Student: How does a minibinder grip a site where exposed strand edges need hydrogen bonds, while neighbouring aromatic and aliphatic side chains need cover? The target is small ribosomal subunit protein uS11 from Ureaplasma urealyticum serovar 10.

Target: MAKKKKLSFTNGIAYIHATKNNTIITLADEQGSVLSWASSGSIGYKGTKKKTPYSAGIAAEAAAKAVIDMGLKSVEVHVNGTGASRDTAIRSLQAAGLEVTKIKDVTPIPHNGCRPPKKPR

Starting binder, 83 residues: GPPPGYYLAGMYEEMKNPELYELFVEMFRQHPKIKASLILRMSEEQVDELAEIRQEMIEAESKEEARAAFQKLVDLFEEVRNQ

Tutor: It needs to combine polar pairing with nonpolar packing. Every structure and binding effect here is computed rather than measured. Each candidate carries replacements in the binder and is compared with the baseline, the best design so far.

Student: Ser37 rests on target Tyr15, Glu44 on target Thr19, and Gln55 grazes target Ser42. How does predicted affinity change with S37P, E44D and Q55D?

Tutor: It rises, and this becomes the baseline. All three keep their partners. Proline may stiffen the start of binder helix 2, but no replacement can take sole credit.

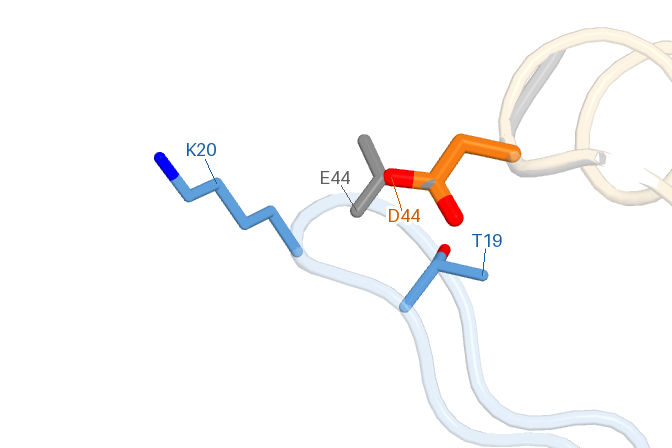
E44D beside target Thr19 and Lys20, with the old side chain gray, the new orange and target residues blue. Dashes in these pictures mark polar contacts in a single prediction; a bond that most other predictions lack is treated as absent in the text.

Student: Pro37 meets target Tyr15, Ile39 meets target Thr26, and Leu40 nestles among target Tyr15, His17, His78, Asn80 and Val106. True or false: P37S, I39V and L40N weaken binding.

Tutor: True, predicted binding is far weaker. The binder shifts, and Asn40 hydrogen-bonds to target His78 but packs less widely. An amide probably substitutes poorly for leucine's nonpolar bulk.

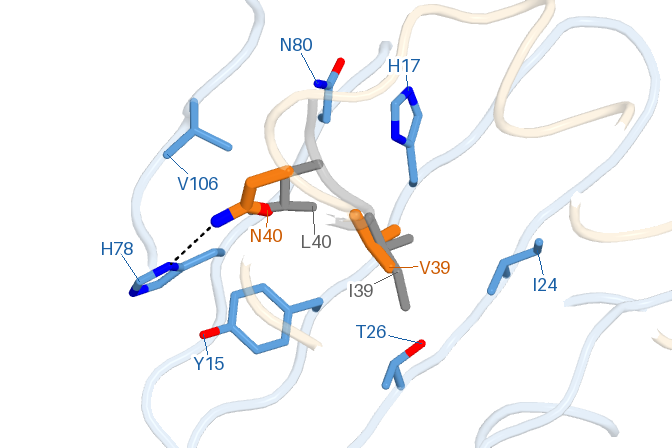
L40N and I39V near target Tyr15, His17, Ile24 and His78.

Student: Tyr12 has no lasting target contact. Estimate the effect of Y12K with P37S and I39V.

Tutor: It likely maintains binding, and the baseline stays. Lys12 grazes target Met1, Ser37 keeps target Tyr15, and Val39 meets target Ile24. This points to L40N as the previous candidate's main liability.

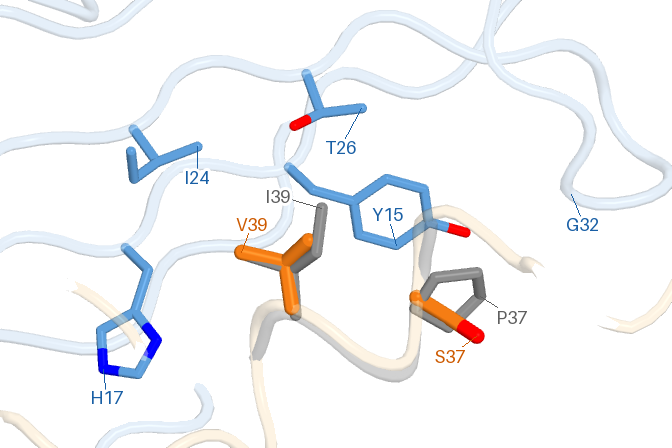
I39V and P37S near target Tyr15, His17 and Ile24.

Student: Pro37 touches target Tyr15, Met42 brushes target His17, and Met57 lies against target Trp37. What follows from P37M, M42H and M57Y?

Tutor: Predicted affinity falls sharply. No reliable bound arrangement emerges, so contacts cannot explain why.

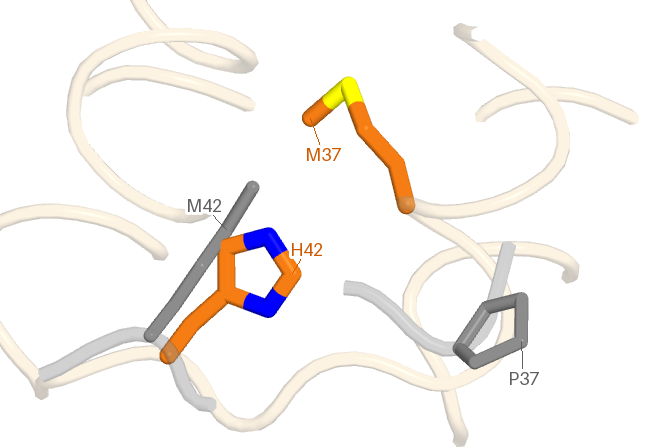
P37M and M42H, with the old binder laid onto the new pose.

Student: Loop residue Tyr6 contacts target Leu35 and Met70, while Leu23 has no steady partner. True or false: Y6F, L23I and P37S weaken binding.

Tutor: True, it is predicted to be much weaker. Phe6 moves to target Ser33, and binder Leu8 loses its backbone bond to target Leu35. Loop rearrangement may contribute, though the cause is unclear.

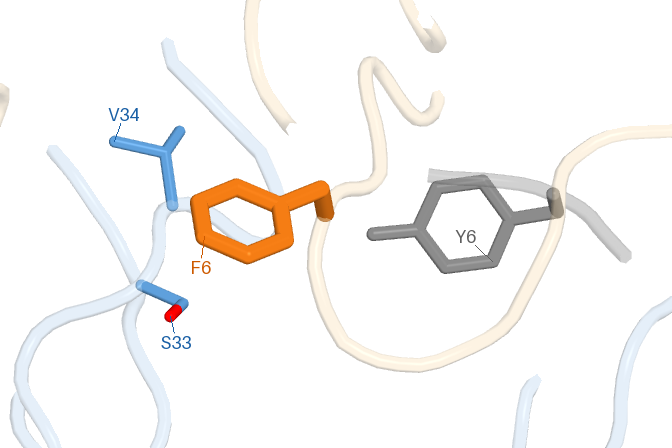
Y6F near target Ser33 and Val34, with the old binder laid onto the new pose.

Student: Tyr7 skims target Val34 and Leu35. In helix 3, Asp48 hydrogen-bonds to target Asn21 and Asn22, and Leu50 covers target Ile24 and Trp37. Your estimate for Y7V, D48N and L50H?

Tutor: They likely impair binding greatly. Val7 meets target Lys5 and Met70, Asn48 loses the hydrogen bonds, and His50 keeps leucine's partners. Losing a strong acceptor and putting a polar ring on a greasy patch could both cost.

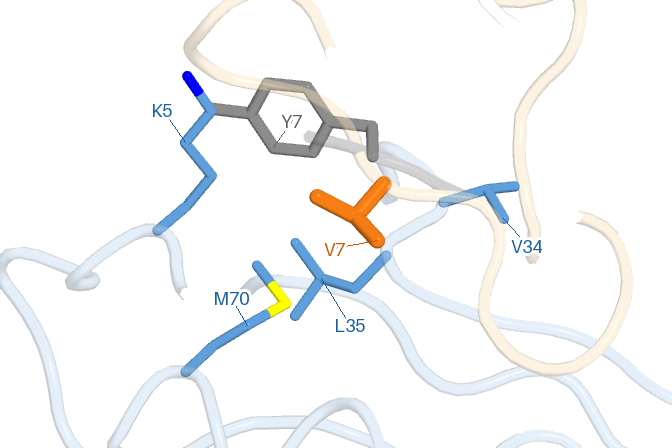
Y7V near target Lys5, Val34, Leu35 and Met70.

Student: His31 and Glu78 lack steady target contacts, unlike Pro37. Describe the effect of H31N, P37E and E78D.

Tutor: Predicted affinity falls. Glu37 still touches target Tyr15, but a carboxylate may suit that ring less than proline does.

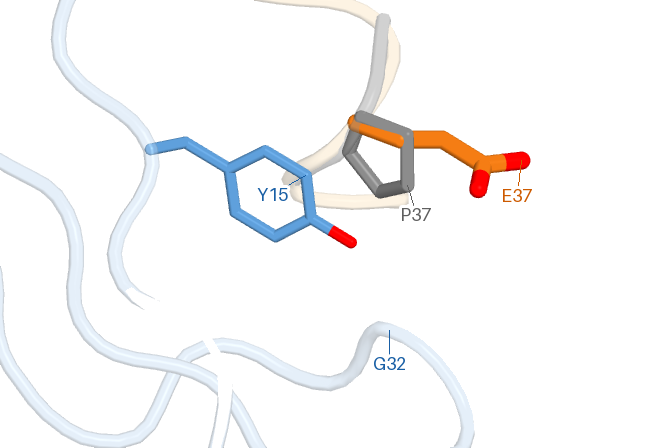
P37E beside target Tyr15 and Gly32.

Student: Lys33 and Ser62 sit in loops without steady partners, and Ile39 touches target Thr26. True or false: K33Q, I39V and S62T weaken binding.

Tutor: False; predicted binding barely shifts, and the baseline stands. Val39 meets target Ile24 and keeps the backbone bond to target His17, so the smaller branched side chain seems sufficient.

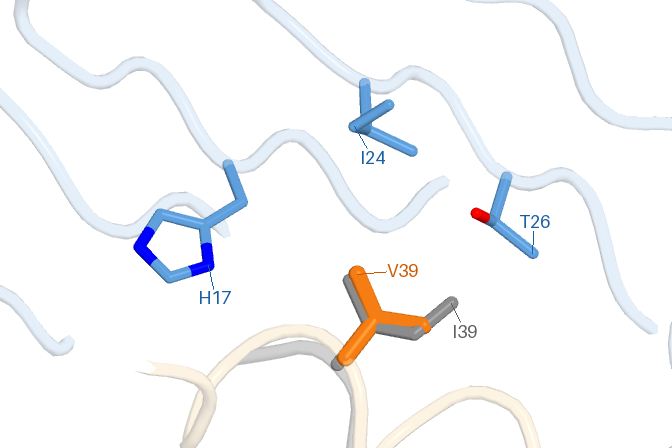
I39V among target His17, Ile24 and Thr26.

Student: Pro37 meets target Tyr15, Met42 grazes target His17, and Leu50 spans target Ile24 and Trp37. Do P37M, M42S and L50V improve, impair or maintain binding?

Tutor: They likely impair it severely, leaving no trustworthy placement to inspect. Both candidates with Met37 behave this way, but both also replace Met42, so blame remains open.

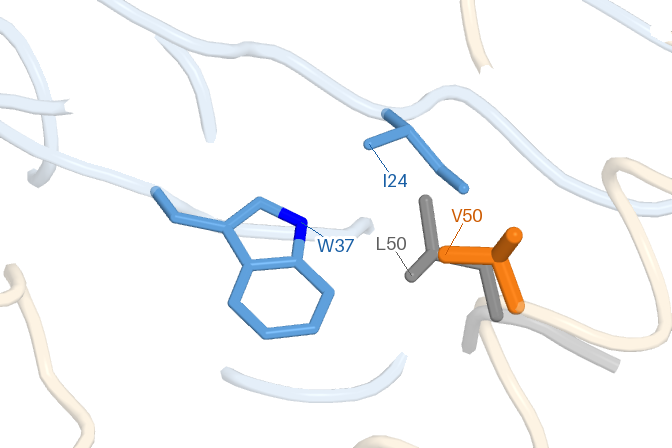
L50V beside target Ile24 and Trp37.

Student: Gly5 brushes target Lys5, Leu40 fills the patch around target Tyr15, and Ala51 skims target Asn22, Ile24 and Ser39. How does affinity respond to G5R, L40H and A51Q?

Tutor: Predicted affinity drops steeply. Yet Arg5 forms a salt bridge with target Asp29, His40 hydrogen-bonds to the target backbone at Ile16 and His78, and Gln51 bonds to target Asn22 and Ser39. These gains may not repay stripping water from polar groups and losing contact with target Val106.

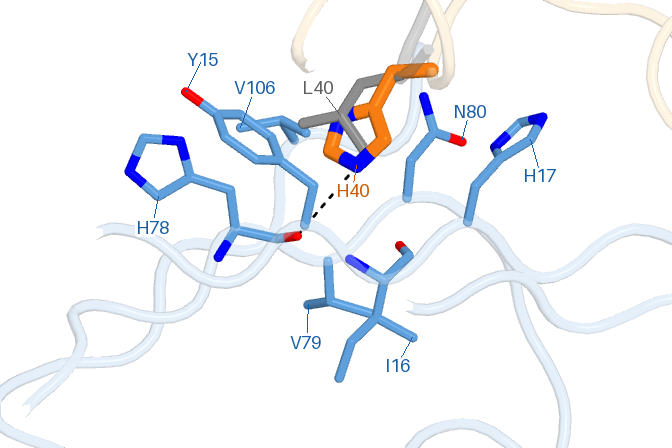
L40H among target Tyr15, Ile16, His78 and Val106.

Student: Phe28 in helix 1 grazes target Trp37, while Phe77 and Glu79 have no steady partners. True or false: F28M, F77Y and E79R weaken binding.

Tutor: False, it becomes a stronger predicted binder and the new baseline. Met28 settles against target Val34, perhaps because it is flexible. Tyr77 and Arg79 remain off the interface but could help indirectly.

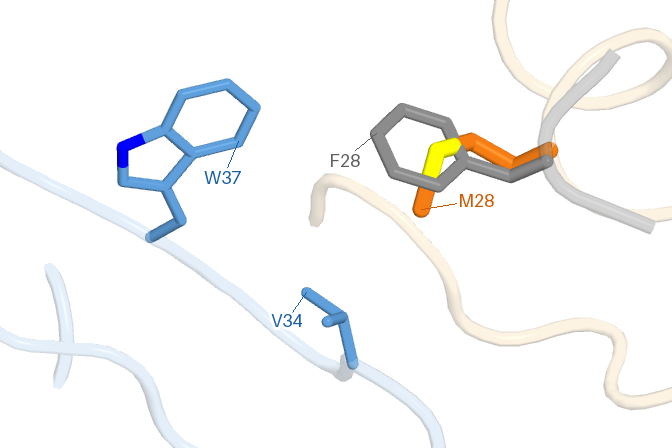
F28M near target Val34 and Trp37.

Student: Now Tyr6 contacts target Lys5, Ile39 contacts target Ile24, and Ser62 remains unengaged. Estimate the effect of Y6P, I39V and S62T.

Tutor: They likely improve binding slightly, and are carried forward. Pro6 only brushes target Ser33 and Val34. Binder Tyr7 pairs backbones with target Val34 as binder Leu8 releases target Leu35. Since the other two replacements appeared in a neutral candidate, proline shaping the loop is a plausible cause.

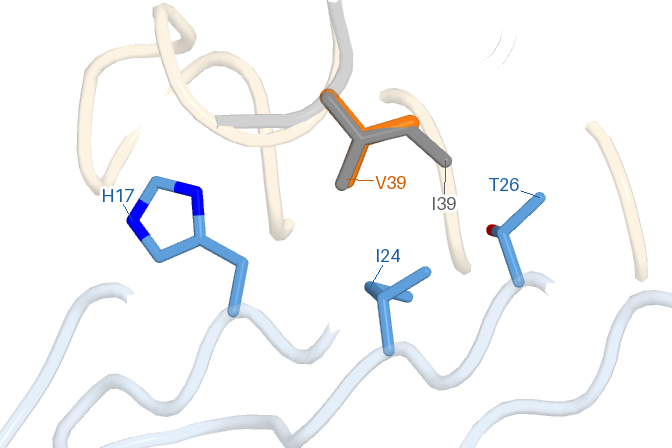
I39V beside target His17, Ile24 and Thr26.

Student: Lys35 touches target Gly32, Ala36 pairs backbones with that glycine and meets target Tyr15, and Leu73 contacts target Trp37. Describe the effect of K35N, A36V and L73I.

Tutor: Predicted affinity plunges, with no dependable docking. Valine might crowd alanine's close approach, but that is conjecture.

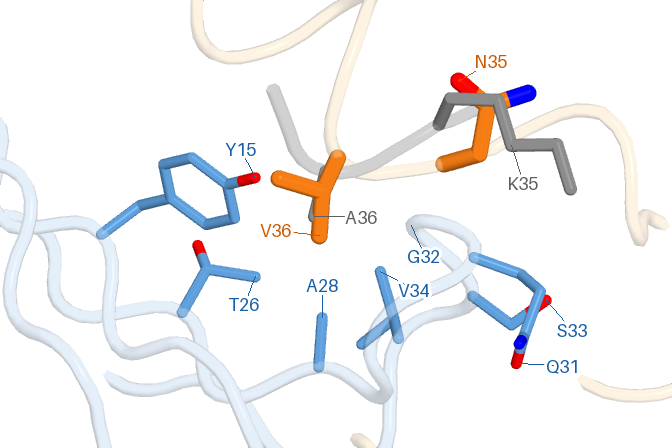
A36V and K35N near target Tyr15, Gln31 and Gly32.

Student: Pro4 has no steady partner, Ala9 meets target Leu35, Ser36 and Ala66, and Val47 lies against target His17, Thr19 and Ile24. True or false: P4I, A9V and V47K weaken binding.

Tutor: True, modelled binding is far weaker. The binder shifts: Ile4 reaches target Lys5, Val9 meets target Leu7 and Met70, and Lys47 hydrogen-bonds to target Thr19 and Asn22. Added bulk or partly buried charge may spoil the fit.

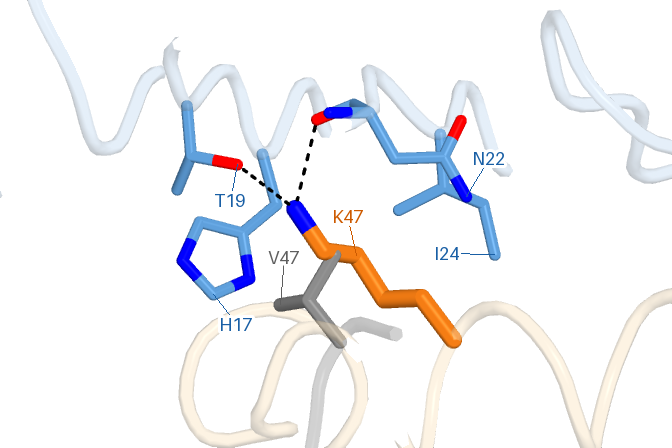
V47K among target His17, Thr19, Asn22 and Ile24.

Student: Pro37 now touches target Tyr15 and Gly32, Asp44 meets target Thr19, and Ile58 has no steady partner. Your estimate for P37S, D44E and I58Y?

Tutor: They likely impair binding. Ser37 loses target Gly32, Glu44 keeps its partner, and Tyr58 grazes target Trp37. Serine was tolerated in one earlier candidate, so it may not explain this alone.

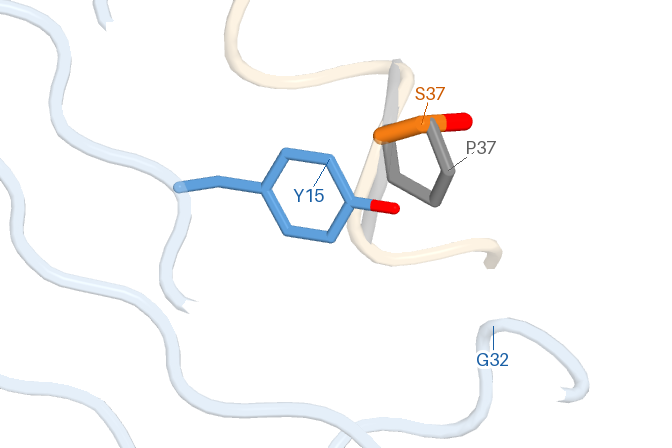
P37S beside target Tyr15 and Gly32.

Student: Met11 rests on target Trp37, Pro37 has those same partners, and Glu78 has none. What happens with M11F, P37A and E78D?

Tutor: Predicted affinity falls. Phe11 keeps target Trp37, while Ala37 holds target Tyr15 but loses target Gly32, possibly for want of proline's ring.

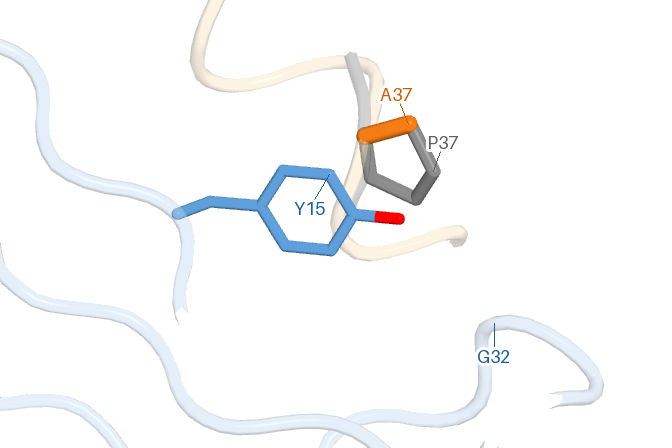
P37A beside target Tyr15 and Gly32.

Student: Which design is best overall?

Tutor: The one carrying S37P, E44D, Q55D, F28M, F77Y, E79R, Y6P, I39V and S62T. It has a confidently modelled interface and far better predicted binding than the start.

Final binder: GPPPGPYLAGMYEEMKNPELYELFVEMMRQHPKIKAPLVLRMSDEQVDELAEIRDEMIEAETKEEARAAFQKLVDLYERVRNQ

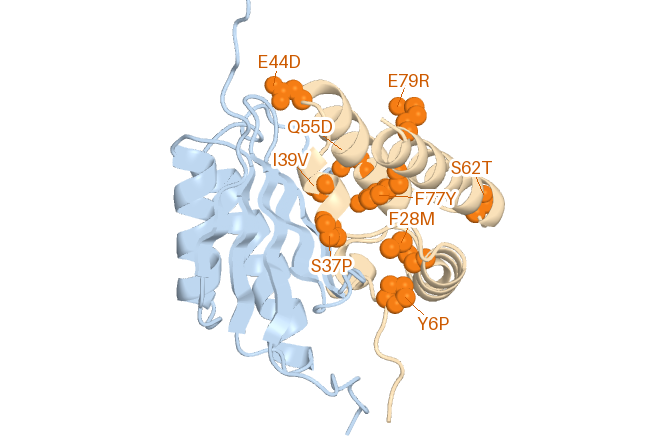
The final complex, with the target pale blue, the binder pale orange and side chains that differ from the start as orange spheres.

Student: What does this target want from a binder?

Tutor: The predictions favor a loop whose Tyr7 and Ala9 pair backbones with target Val34 and Leu35, with Pro6 and Met28 nearby. In helix 2, they favor compact Ala36 and Pro37 against target Tyr15, valine or isoleucine at 39, and nonpolar Leu40. In helix 3, Val47 and Leu50 cover target Ile24, Asp48 accepts hydrogen bonds from target Asn21 and Asn22, and Arg54 and Met57 flank target Trp37.

They disfavor candidates with polar side chains at binder positions 40, 47 or 50, extra bulk at 9, 36 or 37, or an amide at 48, though these replacements all come in groups. Extra hydrogen bonds appear to be a poor trade for snug nonpolar packing.